The target was a HemN C-terminal domain-containing protein from Chloroflexota.

Target sequence: MNEKIGPELQLSETVILGLRLSEGIEAVEIQRRFGIDLLRQYRQQVAEAVSLGLLECAGSRIRLTRKGRLLGNEVFWRFLPE

Starting nanobody, numbered sequentially along the chain: DVQLVESGGGLVNPGGSLRLSCAASGRTDSINITGWFRQAPGKEREFVVAILINGLTLDAVSLEGRFTISRDNAKNTVYLQINSLRPEDTAVYYCASSESKRYRRLMLPSVYDYWGQGTLVTVSS

All structures and binding outcomes described here were predicted by computation, and none was measured in an experiment.

## Round 1: Position 54 in CDR2

The edit N54Y was predicted to impair binding. The binder's Asn54 had rested against Ile5 and Leu9 of the target, but with tyrosine in its place the complex could not be modelled reliably. The aromatic ring may have been too bulky for the space beside these aliphatic side chains. The starting design remained the baseline, the best design so far and the one on which the next edit was made.

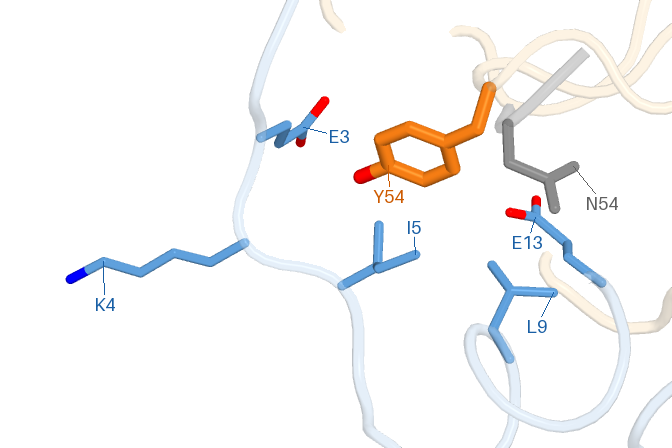
N54Y near target residues Ile5, Leu9 and Glu13, with the old side chain in gray, the new one in orange and the target's residues in blue. Throughout, dashed lines are the polar contacts of just the one model drawn; the text follows the consensus of the predictions, so the two can differ.

## Round 2: Position 30 in CDR1

S30E left predicted binding essentially unchanged. The binder's Ser30 had only grazed the target's Lys4, and glutamate did the same, while the binder's Ile53 lost its contact with target Asn2. Glutamate can pair with lysine, but no salt bridge appeared, perhaps because charges at the edge of an interface are readily satisfied by water. The edit was not kept.

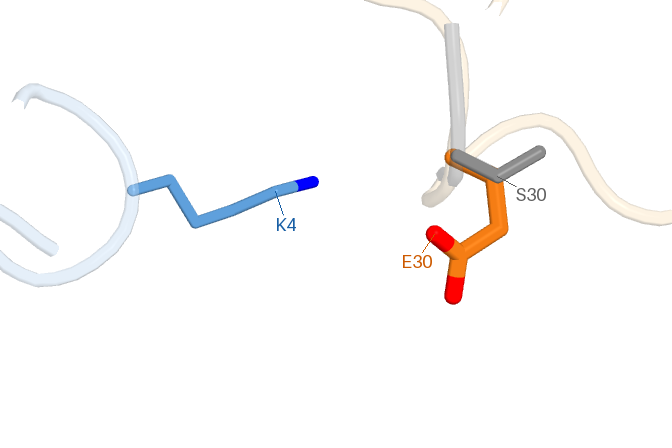
S30E beside the target's Lys4.

## Round 3: Position 106 in CDR3

L106H gave a better predicted binder. Leucine had lightly touched the target's Leu80, whereas histidine brushed Asn73 and Trp77 as well. Nearby, the binder's Leu58 and Val61 came to rest on target Asn73, and its Arg104 gained a hydrogen bond to the backbone of target Arg78. In exchange, binder residues Ile53, Val61 and Tyr103 gave up their packing on target Asn2, Glu74 and Leu80, respectively.

A flat, polar histidine ring plausibly suited a surface bearing both an amide and an aromatic side chain. Its own contacts were faint, however, so the benefit may have come partly from its neighbours' adjustments. This design became the baseline.

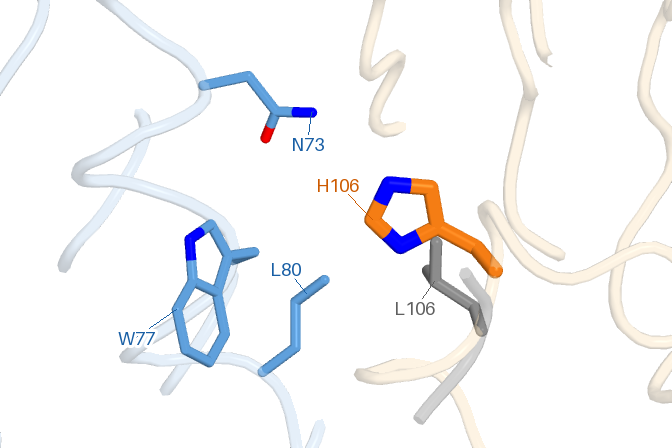
L106H with target residues Asn73, Trp77 and Leu80.

## Round 4: Position 56 in CDR2

With L56I, the modelled interaction got weaker. The binder's Leu56 had lain against Glu13, Ile16 and Leu17 on a target helix, and isoleucine kept the first two but lost Leu17. These side chains have nearly the same volume, but isoleucine branches closer to the backbone, which probably left it the wrong shape to cover the whole patch. Leucine was retained.

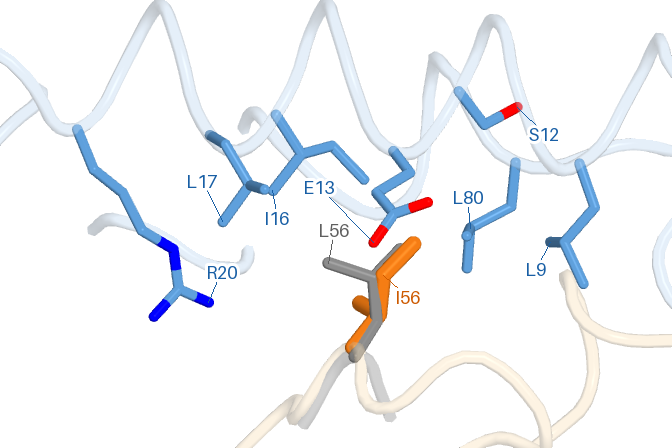
L56I among target residues including Glu13, Ile16 and Leu17.

## Round 5: Position 54 alongside His106

N54Y, now made on the baseline carrying His106, was predicted to bind far more weakly. As before, asparagine's packing on the target's Ile5 and Leu9 gave way to a model with no dependable binding arrangement. The change in CDR3 had evidently not made tyrosine easier to accommodate in CDR2, and the edit was discarded.

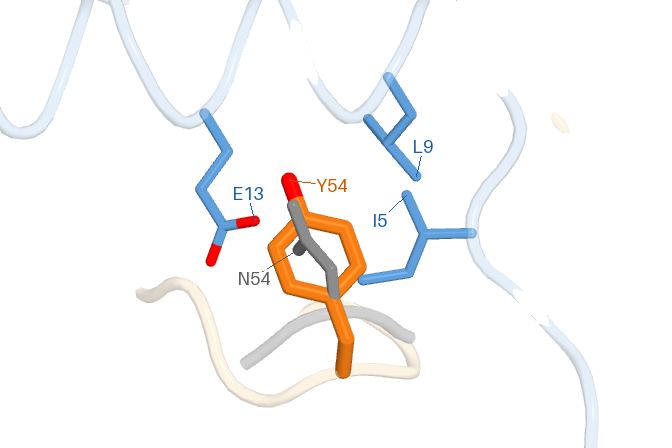
N54Y with target residues Ile5, Leu9 and Glu13.

## Round 6: Position 104 in CDR3

R104Q was predicted to improve binding. The binder's Arg104 had packed against target Trp77 and Glu82, formed a salt bridge with Glu82, and hydrogen-bonded to the backbone of Arg78 and Leu80. Its own backbone had bonded to that of target Pro81. Glutamine preserved all of this except the salt bridge and added packing on Leu80. The binder's Tyr103 also regained target Leu80 and formed a backbone-to-backbone hydrogen bond with Pro81, while its Met107 settled against target Trp77.

The shorter, neutral side chain apparently let CDR3 fit more closely against the end of the target chain, and that fit seemed to be worth more than the charge pair. The edit joined L106H in the baseline.

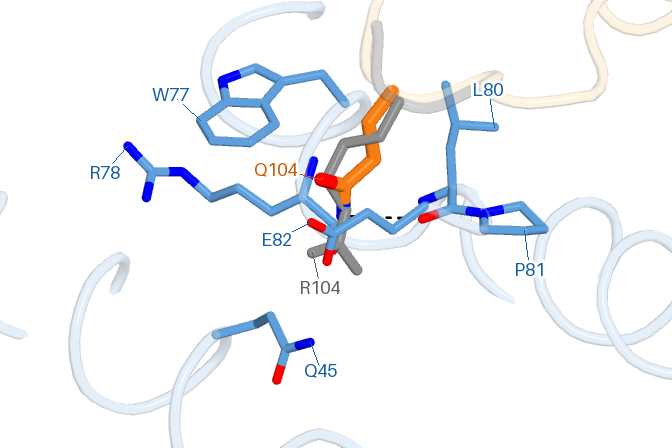
R104Q with target residues including Trp77, Arg78, Leu80, Pro81 and Glu82.

## Round 7: Threonine at position 54

N54T made no appreciable difference to predicted binding. Threonine kept asparagine's contacts with the target's Ile5 and Leu9, and it both packed against and hydrogen-bonded to Glu13. The binder's Leu56 also touched that glutamate. A new hydrogen bond often just replaces one made to water, which may explain why the extra contacts brought no gain. The baseline kept Asn54.

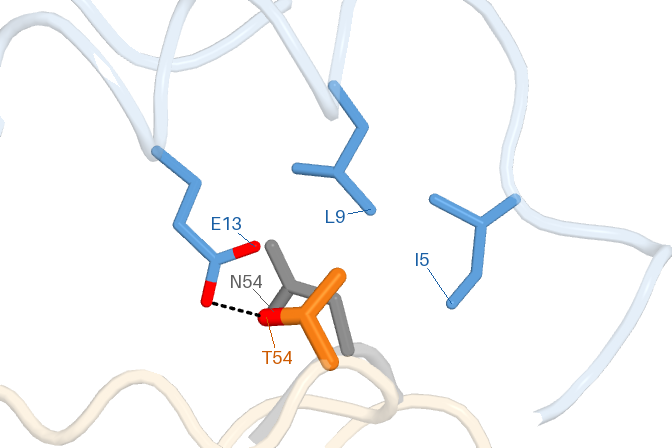
N54T with target residues Ile5, Leu9 and Glu13.

## Round 8: Tryptophan at position 54

N54W produced a much poorer predicted binder. Where asparagine had fitted against the target's Ile5 and Leu9, tryptophan left the binder without a trustworthy placement. Together with the tyrosine results, this suggested that the site could not accommodate a large, rigid ring. The edit was dropped.

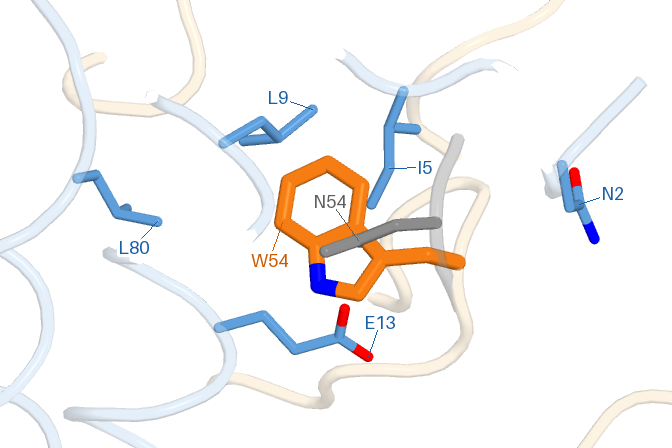
W54 from the N54W edit, near target residues including Ile5, Leu9 and Glu13.

## Round 9: Position 56 alongside Gln104

On the baseline carrying His106 and Gln104, L56I was predicted to impair binding severely. Leucine had packed on target Ile16 and Leu17, whereas isoleucine sat on Glu13 and Ile16, again missing Leu17. The effect extended to CDR3, where the binder's Tyr103 and Gln104 lost their backbone hydrogen bonds with target Pro81, and Gln104 lost its bond to the backbone of Arg78. A poor fit in one loop thus seemed to disturb the seating of another. Leu56 stayed.

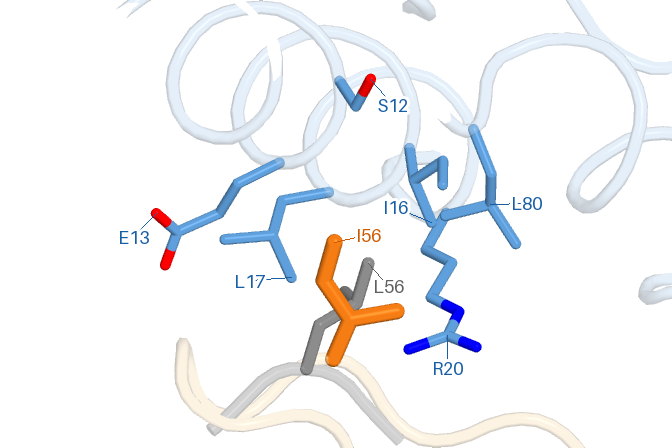
L56I with target residues including Glu13, Ile16, Leu17 and Leu80.

## Round 10: Methionine at position 54

After N54M, the modelled interaction was about as strong as the baseline's. Methionine added target Glu13 to asparagine's contacts with Ile5 and Leu9. Binder residues Leu52, Leu58 and Gln104 also gained packing on target Leu80, Phe76 and Pro81, respectively. A fairly long side chain was therefore tolerated when it could bend, although the cost of ordering it may have offset the added contact. It was not carried forward.

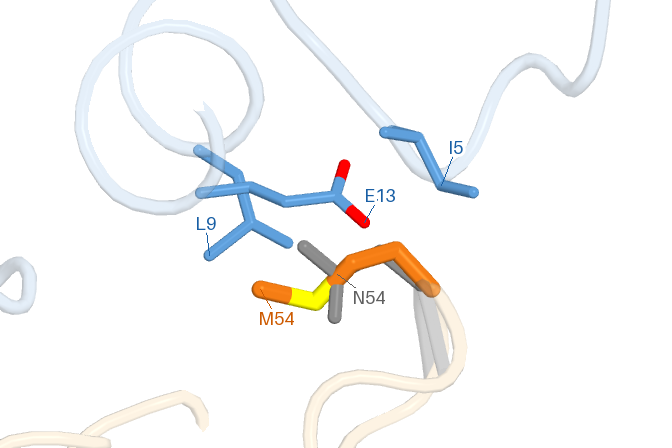
N54M with target residues Ile5, Leu9 and Glu13.

## Round 11: Histidine at position 59

The D59H variant was predicted to bind more weakly. The binder's Asp59, in CDR2, had hydrogen-bonded to target Asn73 in the starting design but by now only skimmed it, as did histidine. Elsewhere, the binder's Tyr103 lost its backbone hydrogen bond with target Pro81. The local contacts did not explain the decline, and the baseline was left as it was.

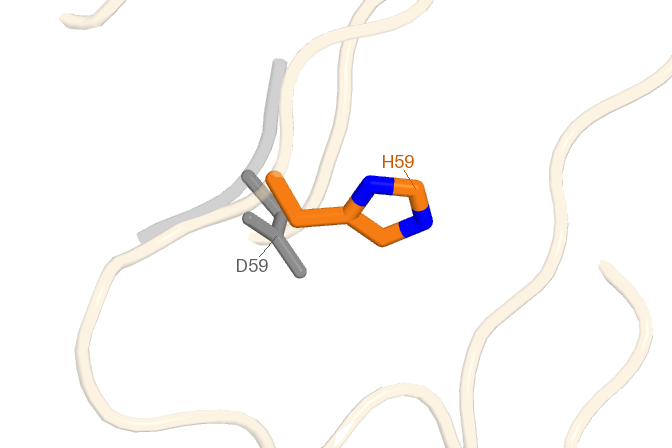
D59H, with no target residue close enough to be drawn.

## Round 12: Valine at position 56

L56V made the modelled interaction much weaker. Like isoleucine, valine packed on target Glu13 and Ile16 and failed to reach Leu17. The binder's Tyr103 and Gln104 again lost their backbone bonds with target Pro81, and Gln104 its bond to Arg78. New packing of binder Leu52 on target Leu80, and a hydrogen bond from binder Asn54 to the backbone of target Leu9, did not compensate. Both substitutes at this position branched near the backbone and both lost Leu17, suggesting that leucine's reach mattered. The edit was rejected.

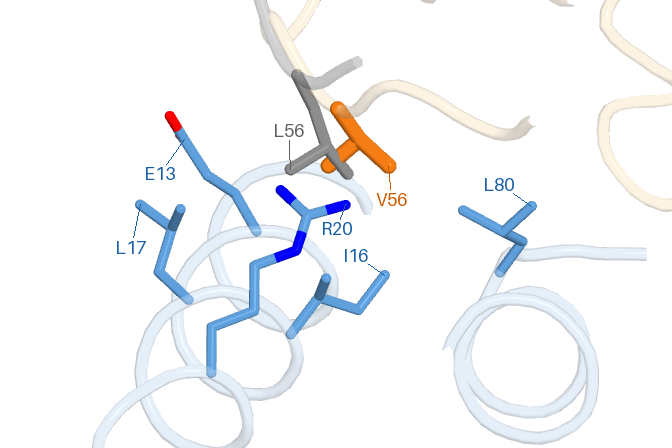
L56V among target residues including Glu13, Ile16 and Leu17.

## Round 13: Isoleucine at position 54

The N54I variant was predicted to bind more tightly. Isoleucine kept asparagine's contacts with target Ile5 and Leu9 and extended them to Gln10 and Glu13. The binder's Leu56 also gained packing on target Glu13, and its Leu58 on Phe76.

Threonine and methionine had each reached Glu13 without benefit, but neither had packed on Gln10. Isoleucine probably offered the right combination, being more hydrophobic than threonine, less flexible than methionine and smaller than the aromatic residues. It entered the baseline alongside Gln104 and His106.

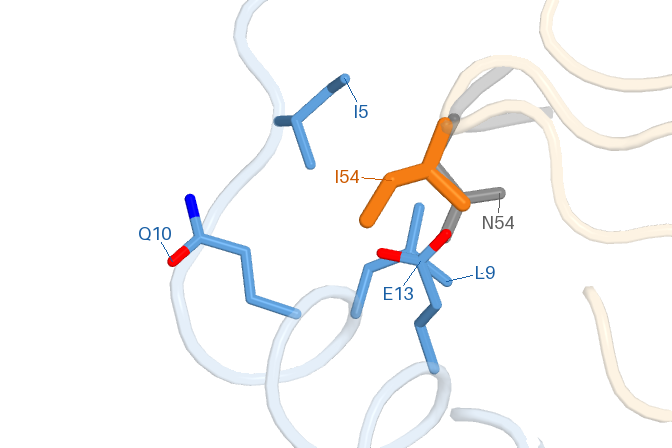
N54I with target residues Ile5, Leu9, Gln10 and Glu13.

## Round 14: Leucine at position 106

H106L, which restored the original CDR3 residue, gave a far poorer predicted binder. In the baseline, His106 had come to form a hydrogen bond with the target's Asn73. The leucine side chain could make no such bond, and the complex no longer had a credible modelled arrangement. Since the starting design had docked with leucine here, the edited interface appeared to have grown dependent on histidine, which was retained.

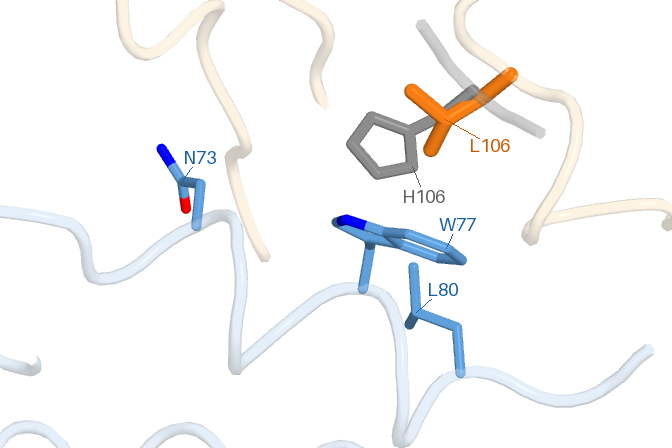
H106L with target residues Asn73, Trp77 and Leu80.

## Round 15: Position 29 in CDR1

D29N was neutral for predicted binding. The binder's Asp29 had made no consistent contact with the target, and asparagine merely brushed target Met1. As at position 30, changing the charge at the fringe of the interface seemed to matter little. The edit was not adopted.

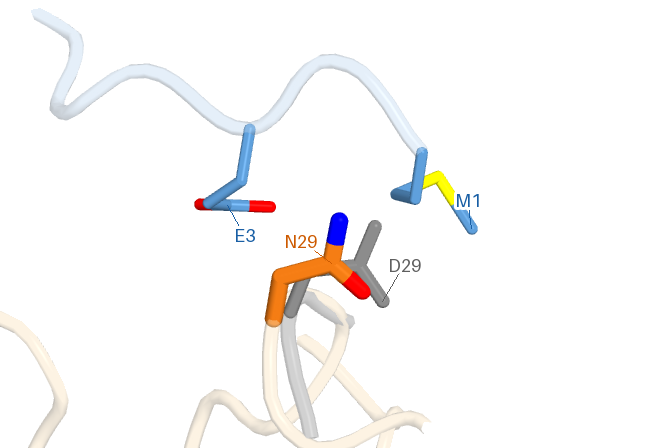
D29N near target residues Met1 and Glu3.

## Round 16: Position 103 in CDR3

With Y103L, the binder was predicted to bind much more weakly. Its Tyr103 had packed across target Leu9, Leu80 and Pro81. Leucine kept the first two contacts and the backbone hydrogen bond with Pro81, but no longer packed against the proline, and the binder shifted on the target.

In CDR2, Ile54 lost target Gln10, and Leu56 left Glu13 and Ile16 while gaining Phe76. Binder Leu52 picked up target Leu80, and the backbone of binder Thr57 bonded to target Asn73. Aromatic rings stack well against proline, and the broad tyrosine had probably helped hold both loops in position. The baseline kept it.

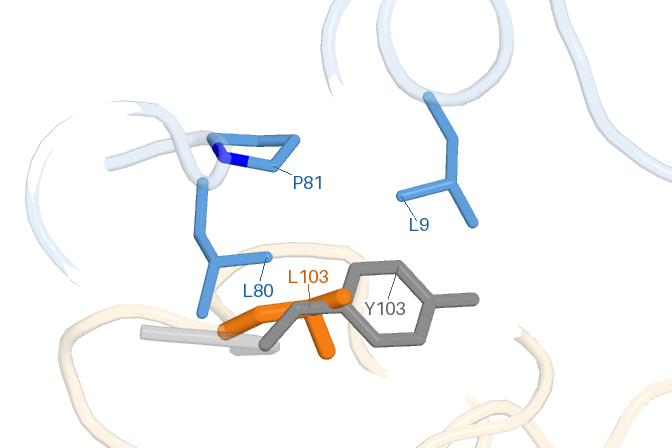
Y103L with target residues Leu9, Leu80 and Pro81.

## Round 17: Isoleucine at position 59

D59I was predicted to impair binding greatly. Aspartate had only skimmed the target's Asn73, whereas isoleucine hydrogen-bonded to it through its own backbone. Binder Leu52 and Val61 also gained packing on target Leu80 and Glu74, respectively. However, binder Ile54 lost target Gln10, Leu56 lost target Leu17, and the backbone of Thr57 lost its hydrogen bond to target Arg20.

Both replacements for Asp59 had removed a negative charge and added bulk. The aspartate may therefore have supported the shape or placement of CDR2, although the contacts did not establish how. The edit was discarded.

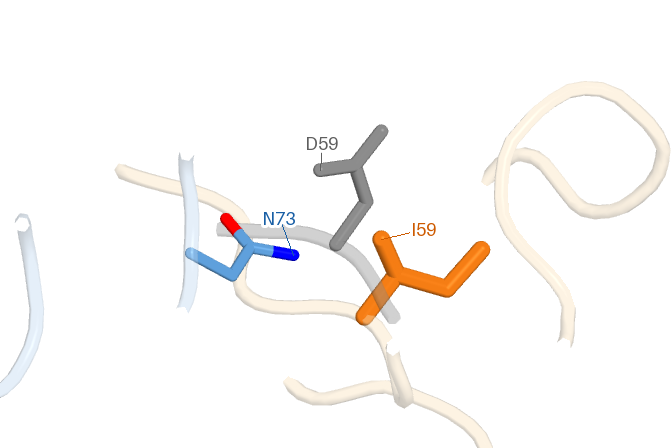
D59I beside the target's Asn73.

## The resulting design

The best design was the baseline from round 13, carrying N54I + R104Q + L106H. It was a far better predicted binder than the starting nanobody, and its interface was modelled with confidence.

Final sequence: DVQLVESGGGLVNPGGSLRLSCAASGRTDSINITGWFRQAPGKEREFVVAILIIGLTLDAVSLEGRFTISRDNAKNTVYLQINSLRPEDTAVYYCASSESKRYQRHMLPSVYDYWGQGTLVTVSS

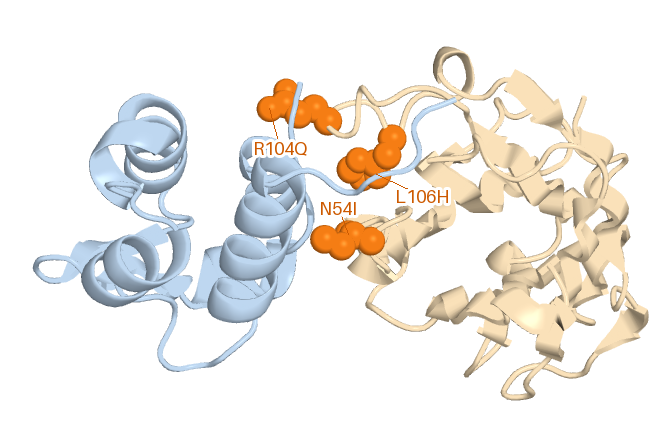
The whole final complex, with the target in pale blue, the binder in pale orange and the side chains that differ from the start as orange spheres.

## What the predictions favored

In CDR2, the predictions favored aliphatic side chains of particular shapes. Binder position 54 did best with isoleucine against target Ile5, Leu9, Gln10 and Glu13, while position 56 needed leucine to span Glu13, Ile16 and Leu17. These were supported by unedited residues: the backbone of Thr57 bonded to target Arg20, Leu58 packed on target Asn73, Phe76 and Leu80, and framework Val61 rested on target Leu71.

In CDR3, they favored an aromatic tyrosine at 103 across target Leu9, Leu80 and Pro81, and a neutral glutamine at 104 that packed on Trp77, Leu80 and Glu82 and hydrogen-bonded to the target's backbone. Position 106 called for a polar histidine able to bond to target Asn73, with the neighbouring Met107 lying against target Trp77.

The changes to avoid were large aromatic rings at binder position 54, isoleucine or valine at 56, leucine at 103 or 106, and histidine or isoleucine in place of Asp59. The charge changes tried in CDR1 offered nothing. Overall, the predictions rewarded side chains that fitted their own patch while leaving both loops seated, and extra contacts alone were no guarantee of a gain.